# Single changes to a minibinder against SecB

Our target is the protein-export chaperone SecB from Enterococcus.

Target sequence: MDTAPIYFQGYKINSIKYETSDTDVELTEDYKPEIEFGIDEKFEKGTVKITSVMNTANRQITITVSGVFKINKNYTDDKKEILNFLGLNGSAILLPYVRAIVSMLTTLDSNQAIVLPTINVMDLLNQE

Starting minibinder sequence: SEERRYEKKRRAAYYLLQIYLDMKSKGAFDALKALVKIVDLVVAGDFEASLKKLREKREAFGEVSPKVREAVEKALEVLEEN

Modelled complex:
């Protein structure tokens, strides 16, 4: 029995859209991924889904990944607390994978890789 | 040269992607977490640091699968050039 509130079980890439253009695209001034998360009715499984849109001079990349987490009800049985761990810790687990995928893909294509910045997940989730 | 550094990044990224995909398919997420840090160094062009970290992880990564072991050796060869 582990002492963690959630256990990462893996992730999948739901989609990648990689588009190039002959003209400049609208630049993303700040990287703010969209994060969705939820738990099942039995509080046994959590899902985190991250969608990121990145723009450069002639590229637009949209990537969506979903992570699956096992919830440790022995750690807490409070739904609100579980959701907070899932949104905060779950997102922090997934974001490095999003960064790695984008950086490897863009490095293969050009000499100017897109490197996603480190995200303060607490700040992101509190933003409205 | 700027072009030679880009070619080195691209060649290393090729093998790192192969390692990444096989580790993911095998569910080797502890190894994958360590790999992501090496990817960051390669993309930043810090080949000395990336080489050092990949050497430190060579044996552990090689235990994931024969495919990973082979790709790790190829990545090391690229990073050791120049």
């Amino acid at each position: 029995m582990d002492t963690a509130p959630i256990y990462f079980q893996g992730y999948k890439i739901n989609s990648i859209k990689y588009e190039t253009s002959d003209t400049d695209v609208e630049l993303t001034e700040d990287y703010k991924p969209e994060i969705e998360f939820g738990i099942d009715e039995k509080f046994e499984k959590g899902t985190v889904k991250i969608t990121s849109v990145m723009n450069t001079a002639n590229r637009q990349i949209t990537i969506t990944v979903s992570g699956v987490f096992k919830i440790n009800k022995n750690y807490t049985d409070d739904k609100k607390e579980i959701l907070n761990f899932l949104g905060l810790n779950g997102s922090a687990i997934l974001l490095p994978y999003v960064r790695a995928i984008v950086s490897m893909l863009t490095t293969l294509d050009s000499n100017q890789a897109i490197v996603l910045p480190t995200i303060n997940v607490m700040d992101l989730l509190n933003q409205e | 040269s700027e072009e030679r550094r880009y070619e080195k990044k691209r060649r290393a990224a090729y093998y790192l992607l192969q390692i990444y995909l096989d580790m993911k398919s095998k569910g080797a997420f502890d190894a994958l977490k360590a790999l992501v840090k090496i990817v960051d160094l390669v993309v930043a062009g810090d080949f000395e640091a990336s080489l050092k970290k990949l050497r430190e992880k060579r044996e552990a990564f090689g235990e994931v699968s024969p495919k990973v072991r082979e790709a790790v050796e190829k990545a090391l060869e690229v990073l050791e050039e120049n």

Every structure and every shift in binding here is a computed prediction, unconfirmed by measurement.

## p.Lys37Glu

We begin with the starting design as our baseline and reverse a charge on its second helix, where Lys37 has no lasting contact with the target. Given p.Lys37Glu, the model expects essentially unaltered binding.

Glu37 finds no steady partner either, which probably explains why the charge matters so little. The binder's Arg10 loses touch with the target's Leu108, at no evident cost. We keep Lys37.

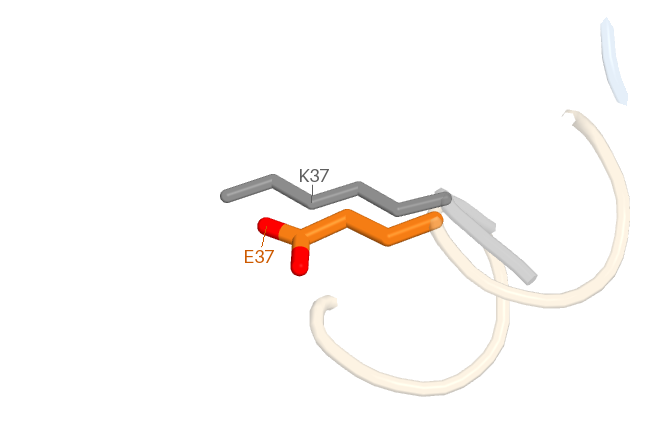
This is p.Lys37Glu, with the old side chain gray and the new one orange; target residues, blue in close-ups, are too distant to appear. These views use one predicted model apiece and draw its polar contacts as dashes; the text goes by what most predictions agree on, which may be fewer bonds.

## p.Asp40Trp

Further along that helix, Asp40 forms a salt bridge with the target's Arg99. Carrying p.Asp40Trp, the binder is predicted to interact more weakly than the baseline.

The tryptophan lies against the target's Pro96 and Arg99, while the binder's Ala13 loses contact with the target's Leu108. A large ring seems a poor substitute for the charge pair, so Asp40 stays.

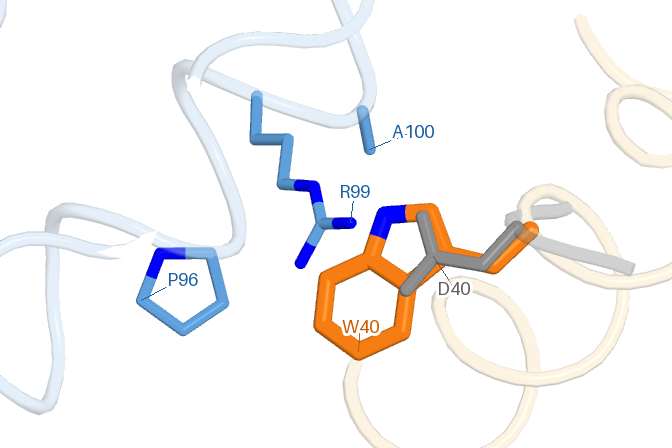
We see p.Asp40Trp beside the target's Pro96, Arg99 and Ala100.

## p.Lys24Asn

Now to the binder's first helix. Lys24 rests against the target's Tyr11 and hydrogen-bonds to its backbone. In the model, the p.Lys24Asn form performs worse than the baseline.

Asn24 still touches Tyr11 and hydrogen-bonds to it, though no longer to the backbone. Remember that lysine carries its charge on a long hydrocarbon stem. A short amide offers less nonpolar surface, which may be the cost here. We set this variant aside.

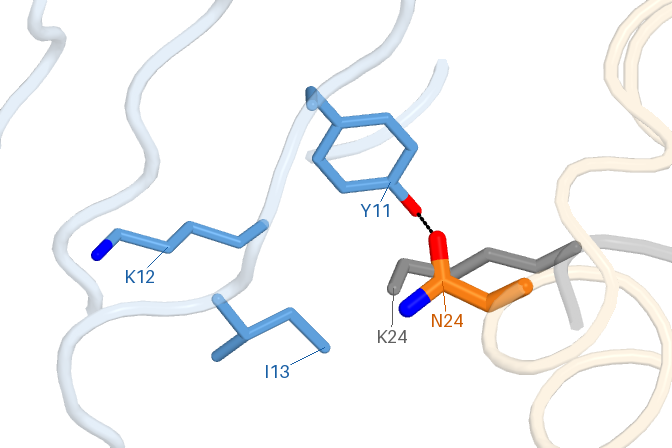
Here p.Lys24Asn appears with the target's Tyr11, Lys12 and Ile13.

## p.Lys24Ser

What if the same lysine, lying along the target's Tyr11, becomes serine? The binder with p.Lys24Ser is expected to underperform the baseline.

Ser24 hydrogen-bonds to Tyr11 but no longer nestles against it. The binder's Arg10 gains a hydrogen bond to the backbone of the target's Leu108, yet these polar contacts apparently cannot make up for the lost packing. The baseline stands.

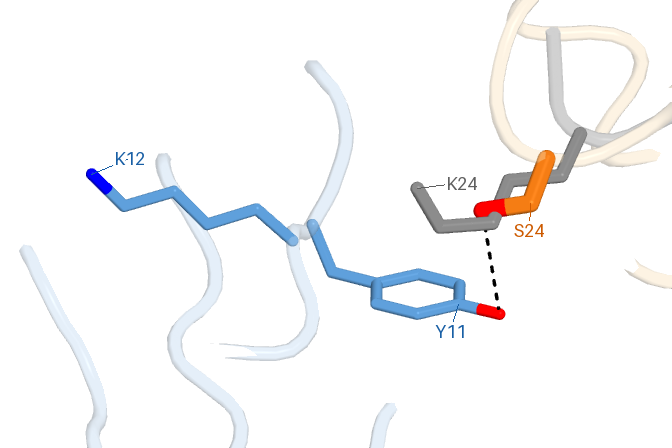
The target's Tyr11 and Lys12 are drawn next to p.Lys24Ser.

## p.Lys24Leu

Next, leucine replaces Lys24, the residue bonded to the backbone of the target's Tyr11. Given p.Lys24Leu, the model expects improved binding.

Leu24 gives up the hydrogen bond, keeps its hold on Tyr11 and reaches Ile13 on the same target strand. Set beside asparagine and serine, it suggests that this spot rewards hydrophobic coverage more than hydrogen bonding. This variant becomes our baseline.

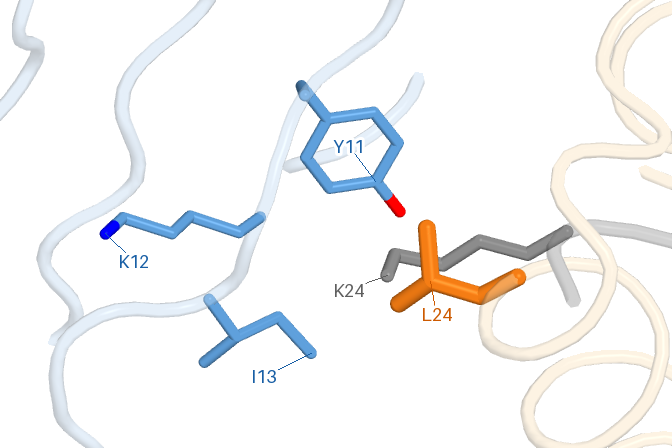
We see p.Lys24Leu alongside the target's Tyr11, Lys12 and Ile13.

## p.Val39Met

On the binder's second helix, Val39 sits against Ala100 and Met104 of a target helix. Carrying p.Val39Met, the binder forms a far weaker predicted interaction than the baseline.

Met39 keeps both partners, but the target's Met104 gains contact with the binder's Ala13 and loses it with the binder's Tyr20. The longer chain plausibly crowds a close fit and disturbs its neighbors. We retain valine.

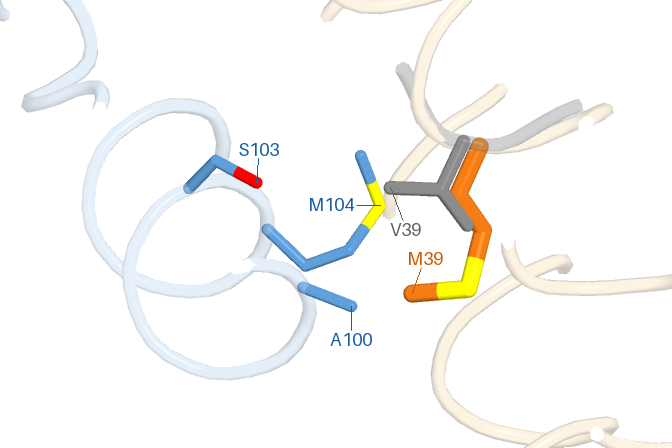
This view places p.Val39Met by the target's Ala100, Ser103 and Met104.

## p.Val39Ala

Suppose that valine, facing the target's Ala100 and Met104, shrinks to alanine. The p.Val39Ala form is computed to perform worse than the baseline.

Ala39 reaches Met104 but not Ala100, probably leaving a gap. With both a longer and a shorter side chain disfavored, the space appears to be about valine-sized, and Val39 stays.

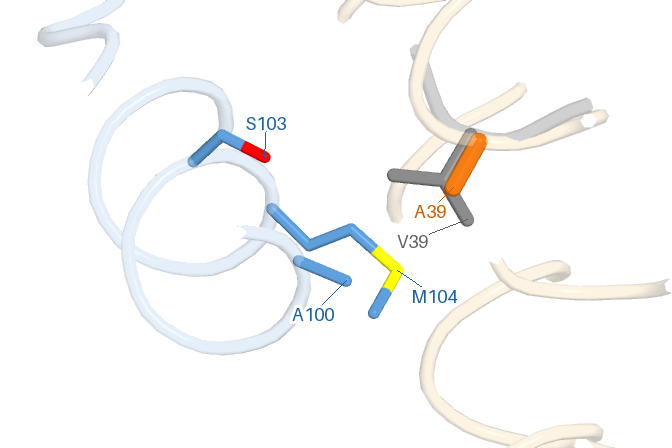
Here is p.Val39Ala with the target's Ala100, Ser103 and Met104.

## p.Lys9His

Early in the binder's first helix, Lys9 only grazes the target's Thr107. With p.Lys9His, predicted binding falls below the baseline.

His9 makes the same marginal contact, so the contacts do not explain the result. Histidine generally favors helices less than lysine does, which might contribute. We keep the lysine.

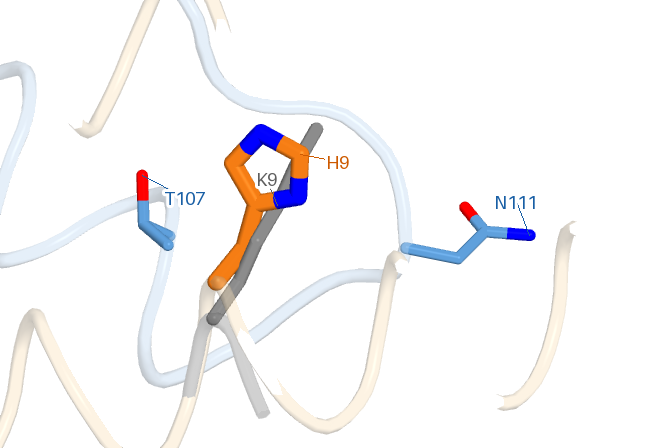
The target's Thr107 and Asn111 accompany p.Lys9His.

## p.Tyr14Gln

Tyr14, on the same binder helix, just brushes the target's Leu108. Given p.Tyr14Gln, the model expects binding to stay about the same.

Gln14 touches Leu108 just as lightly, suggesting that the aromatic ring adds little at this edge of the interface. The change is not carried forward.

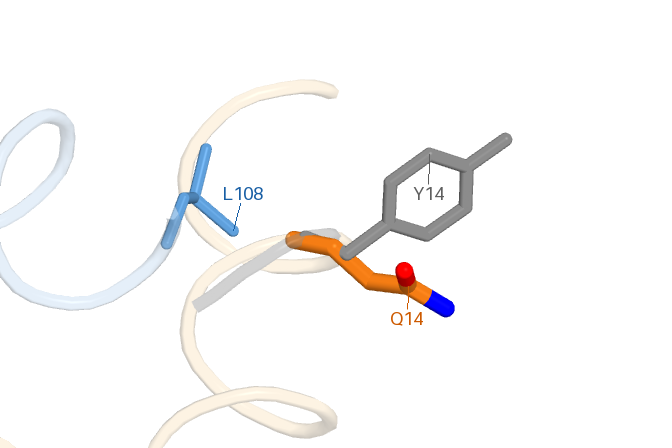
We see p.Tyr14Gln near the target's Leu108.

## p.Leu32Arg

In the baseline, Leu32 of the second helix leans on the target's Tyr11 and Tyr97. Carrying p.Leu32Arg, the binder is predicted to interact far more weakly.

The model cannot place this variant reliably, so we have no new contacts to inspect. A reasonable inference is that a long, charged side chain is hard to bury where leucine meets those rings. Leu32 remains.

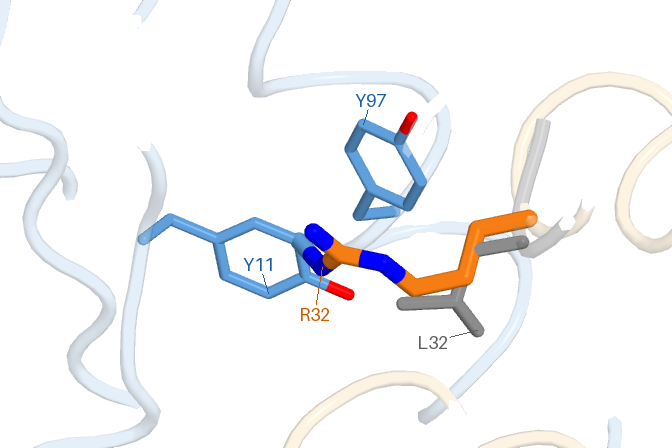
Here p.Leu32Arg is shown with the target's Tyr11 and Tyr97.

## p.Ala13Leu

Back on the binder's first helix, the methyl group of Ala13 meets the target's Thr107 and Leu108. In the prediction, the p.Ala13Leu form performs far worse than the baseline.

Leu13 retains only Thr107, and the binder's Val39 comes away from the target's Ala100. Leucine may project too far for this space and wedge the helices apart. We leave this change behind.

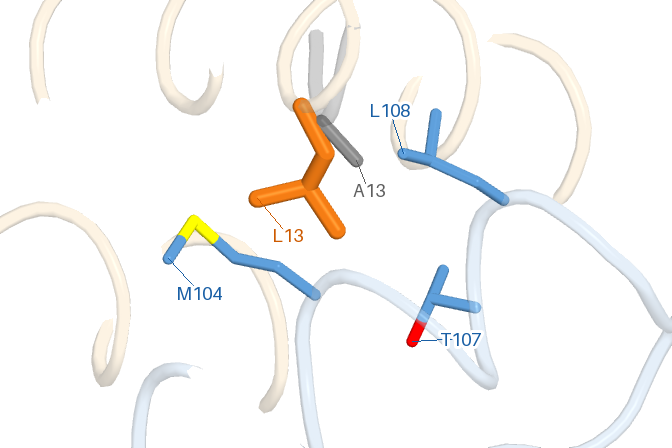
This is p.Ala13Leu beside the target's Met104, Thr107 and Leu108.

## p.Tyr20Ile

Tyr20, also on the binder's first helix, hydrogen-bonds to the target's Tyr11 and lies among that ring, Tyr97, Ile101 and Met104. The binder with p.Tyr20Ile is expected to fall far short of the baseline.

No trustworthy bound arrangement emerges. Isoleucine is hydrophobic, but without tyrosine's reach, flat ring and hydroxyl, it presumably cannot bridge the target's strand and helix. We keep Tyr20.

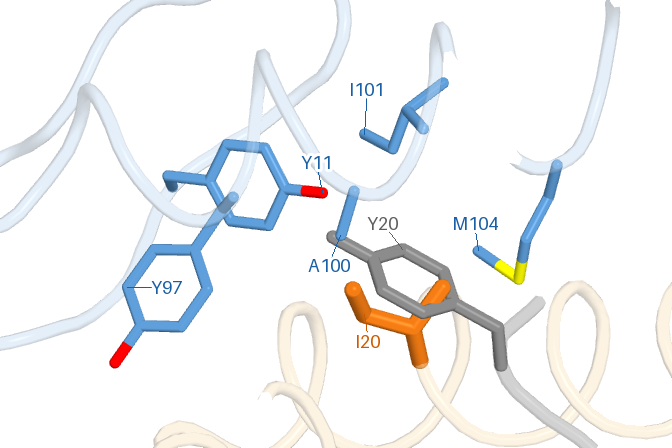
Drawn with p.Tyr20Ile are the target's Tyr11, Tyr97, Ala100, Ile101 and Met104.

## p.Val43Met

On the binder's second helix, Val43 touches the target's Ser103. Given p.Val43Met, the model expects little change in binding.

Met43 keeps Ser103 and extends to the target's Met104 and Thr107, while the binder's Arg10 parts from the target's Leu108. The cost of ordering a flexible chain may cancel the gain, so added contacts alone are no guarantee. The baseline holds.

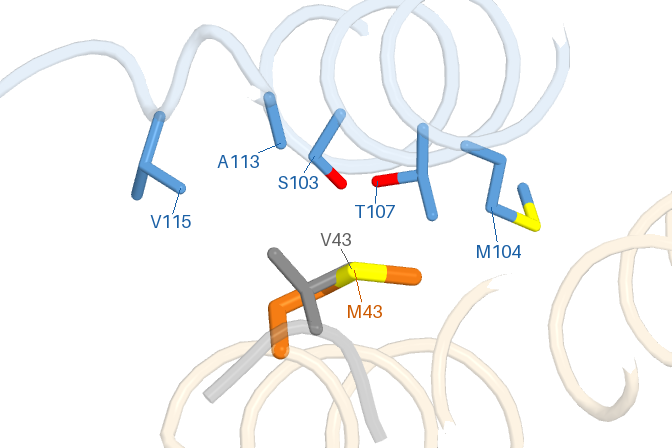
We see p.Val43Met with the target's Ser103, Met104, Thr107, Ala113 and Val115.

## p.Arg10Leu

Now consider Arg10 itself, which lies on the binder's first helix against the target's Leu108. Carrying p.Arg10Leu, the binder forms a weaker modelled interaction than the baseline.

Leu10 merely skims the target's Thr107 and Leu108, perhaps for lack of reach. That may not be the whole explanation, since other variants lose the Arg10 contact without a clear penalty. Arginine stays.

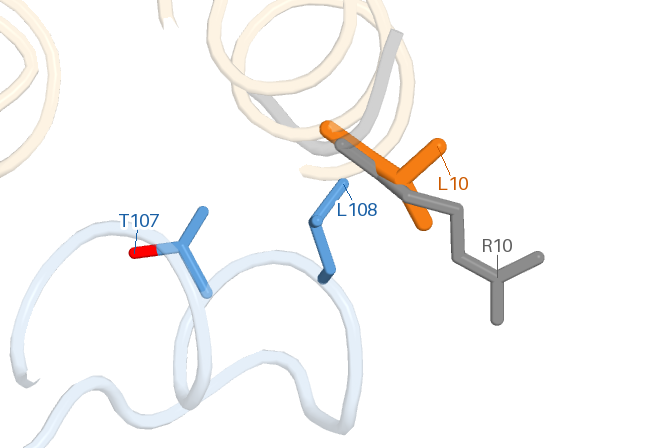
The target's Thr107 and Leu108 appear beside p.Arg10Leu.

## p.Phe29Tyr

Phe29, on the binder's second helix, covers the target's Gly10 and Tyr11, and this change gives its ring a hydroxyl. The p.Phe29Tyr form is predicted to perform worse than the baseline.

Tyr29 meets the target's Phe8, Gln9 and Gly10 but loses Tyr11. Accommodating the polar tip seems to shift the ring along the strand, away from a useful aromatic partner. We retain phenylalanine.

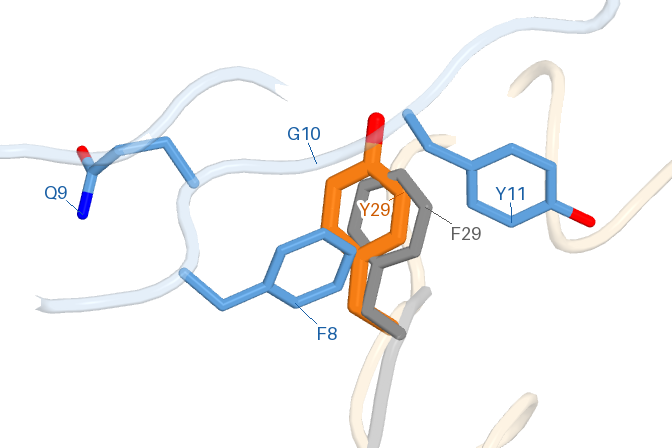
Here is p.Phe29Tyr with the target's Phe8, Gln9, Gly10 and Tyr11.

## p.Leu32Trp

We return to the binder's Leu32, against the target's Tyr11 and Tyr97, with an aromatic replacement. With p.Leu32Trp, the binder is computed to underperform the baseline by a wide margin.

The model settles on no dependable placement, leaving us to infer that tryptophan is too bulky. Since arginine also fares badly, this position probably needs a compact side chain as well as a nonpolar one. Leu32 is kept.

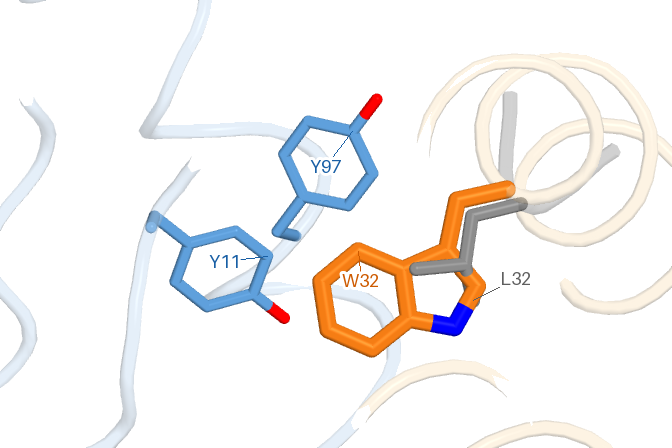
This view shows p.Leu32Trp and the target's Tyr11 and Tyr97.

## p.Ala13Val

The binder's Ala13, facing the target's Thr107 and Leu108, now becomes valine. Given p.Ala13Val, the model expects better binding than the baseline.

Val13 keeps both partners and adds the target's Met104, while the binder's Lys9 settles against Thr107. Valine branches close to the backbone, so it likely fills spare room without projecting as far as leucine. We carry this change forward.

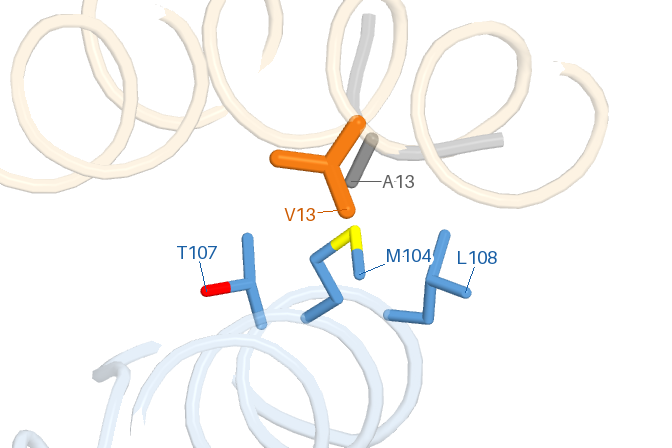
We see p.Ala13Val beside the target's Met104, Thr107 and Leu108.

## p.Ala13Val/p.Lys24Leu

The best design overall carries p.Ala13Val/p.Lys24Leu. Its predicted binding is far better than that of the starting design, and its interface is modelled with confidence.

Final sequence: SEERRYEKKRRAVYYLLQIYLDMLSKGAFDALKALVKIVDLVVAGDFEASLKKLREKREAFGEVSPKVREAVEKALEVLEEN

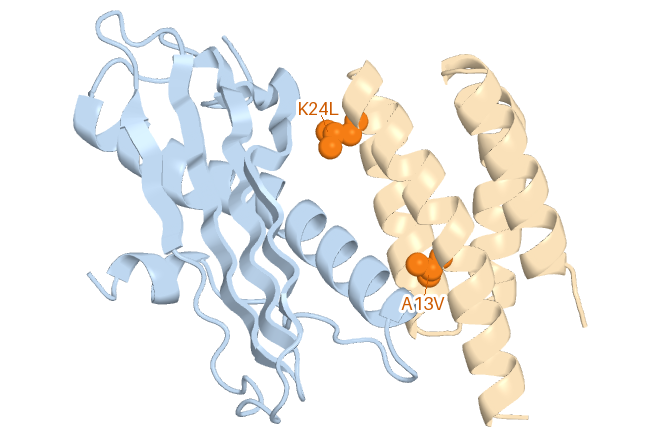
The whole final complex shows the target in pale blue and the binder in pale orange, with the p.Ala13Val/p.Lys24Leu side chains as orange spheres.

So what does SecB want from a binder? The predictions favor a closely fitted, largely hydrophobic face spanning the target's strand around Tyr11 and its helix from Pro96 to Leu108. The binder's Tyr20 links the two with its ring and hydroxyl. Around the target's Tyr11, the preferred binder residues are leucine at 24, phenylalanine at 29 and leucine at 32.

Along the target helix, the predictions favor compact valines at binder positions 13 and 39, an aspartate at 40 to pair with the target's Arg99, and keeping the binder's Lys9 and Arg10. The binder's Leu17 and Val36 add nonpolar contact, and its Tyr6 hydrogen-bonds to the target backbone at Thr107, Ser110 and Asn111, although no variant tests these positions. Binder positions 14, 37 and 43 tolerate the changes tried, without gain.

The predictions argue against short polar residues at binder position 24, a hydroxyl on the ring at 29, and giving up the tyrosine at 20 or the salt bridge at 40. Above all, they favor matching size to space, which means avoiding leucine at 13, methionine or alanine at 39, and bulky or charged side chains at 32.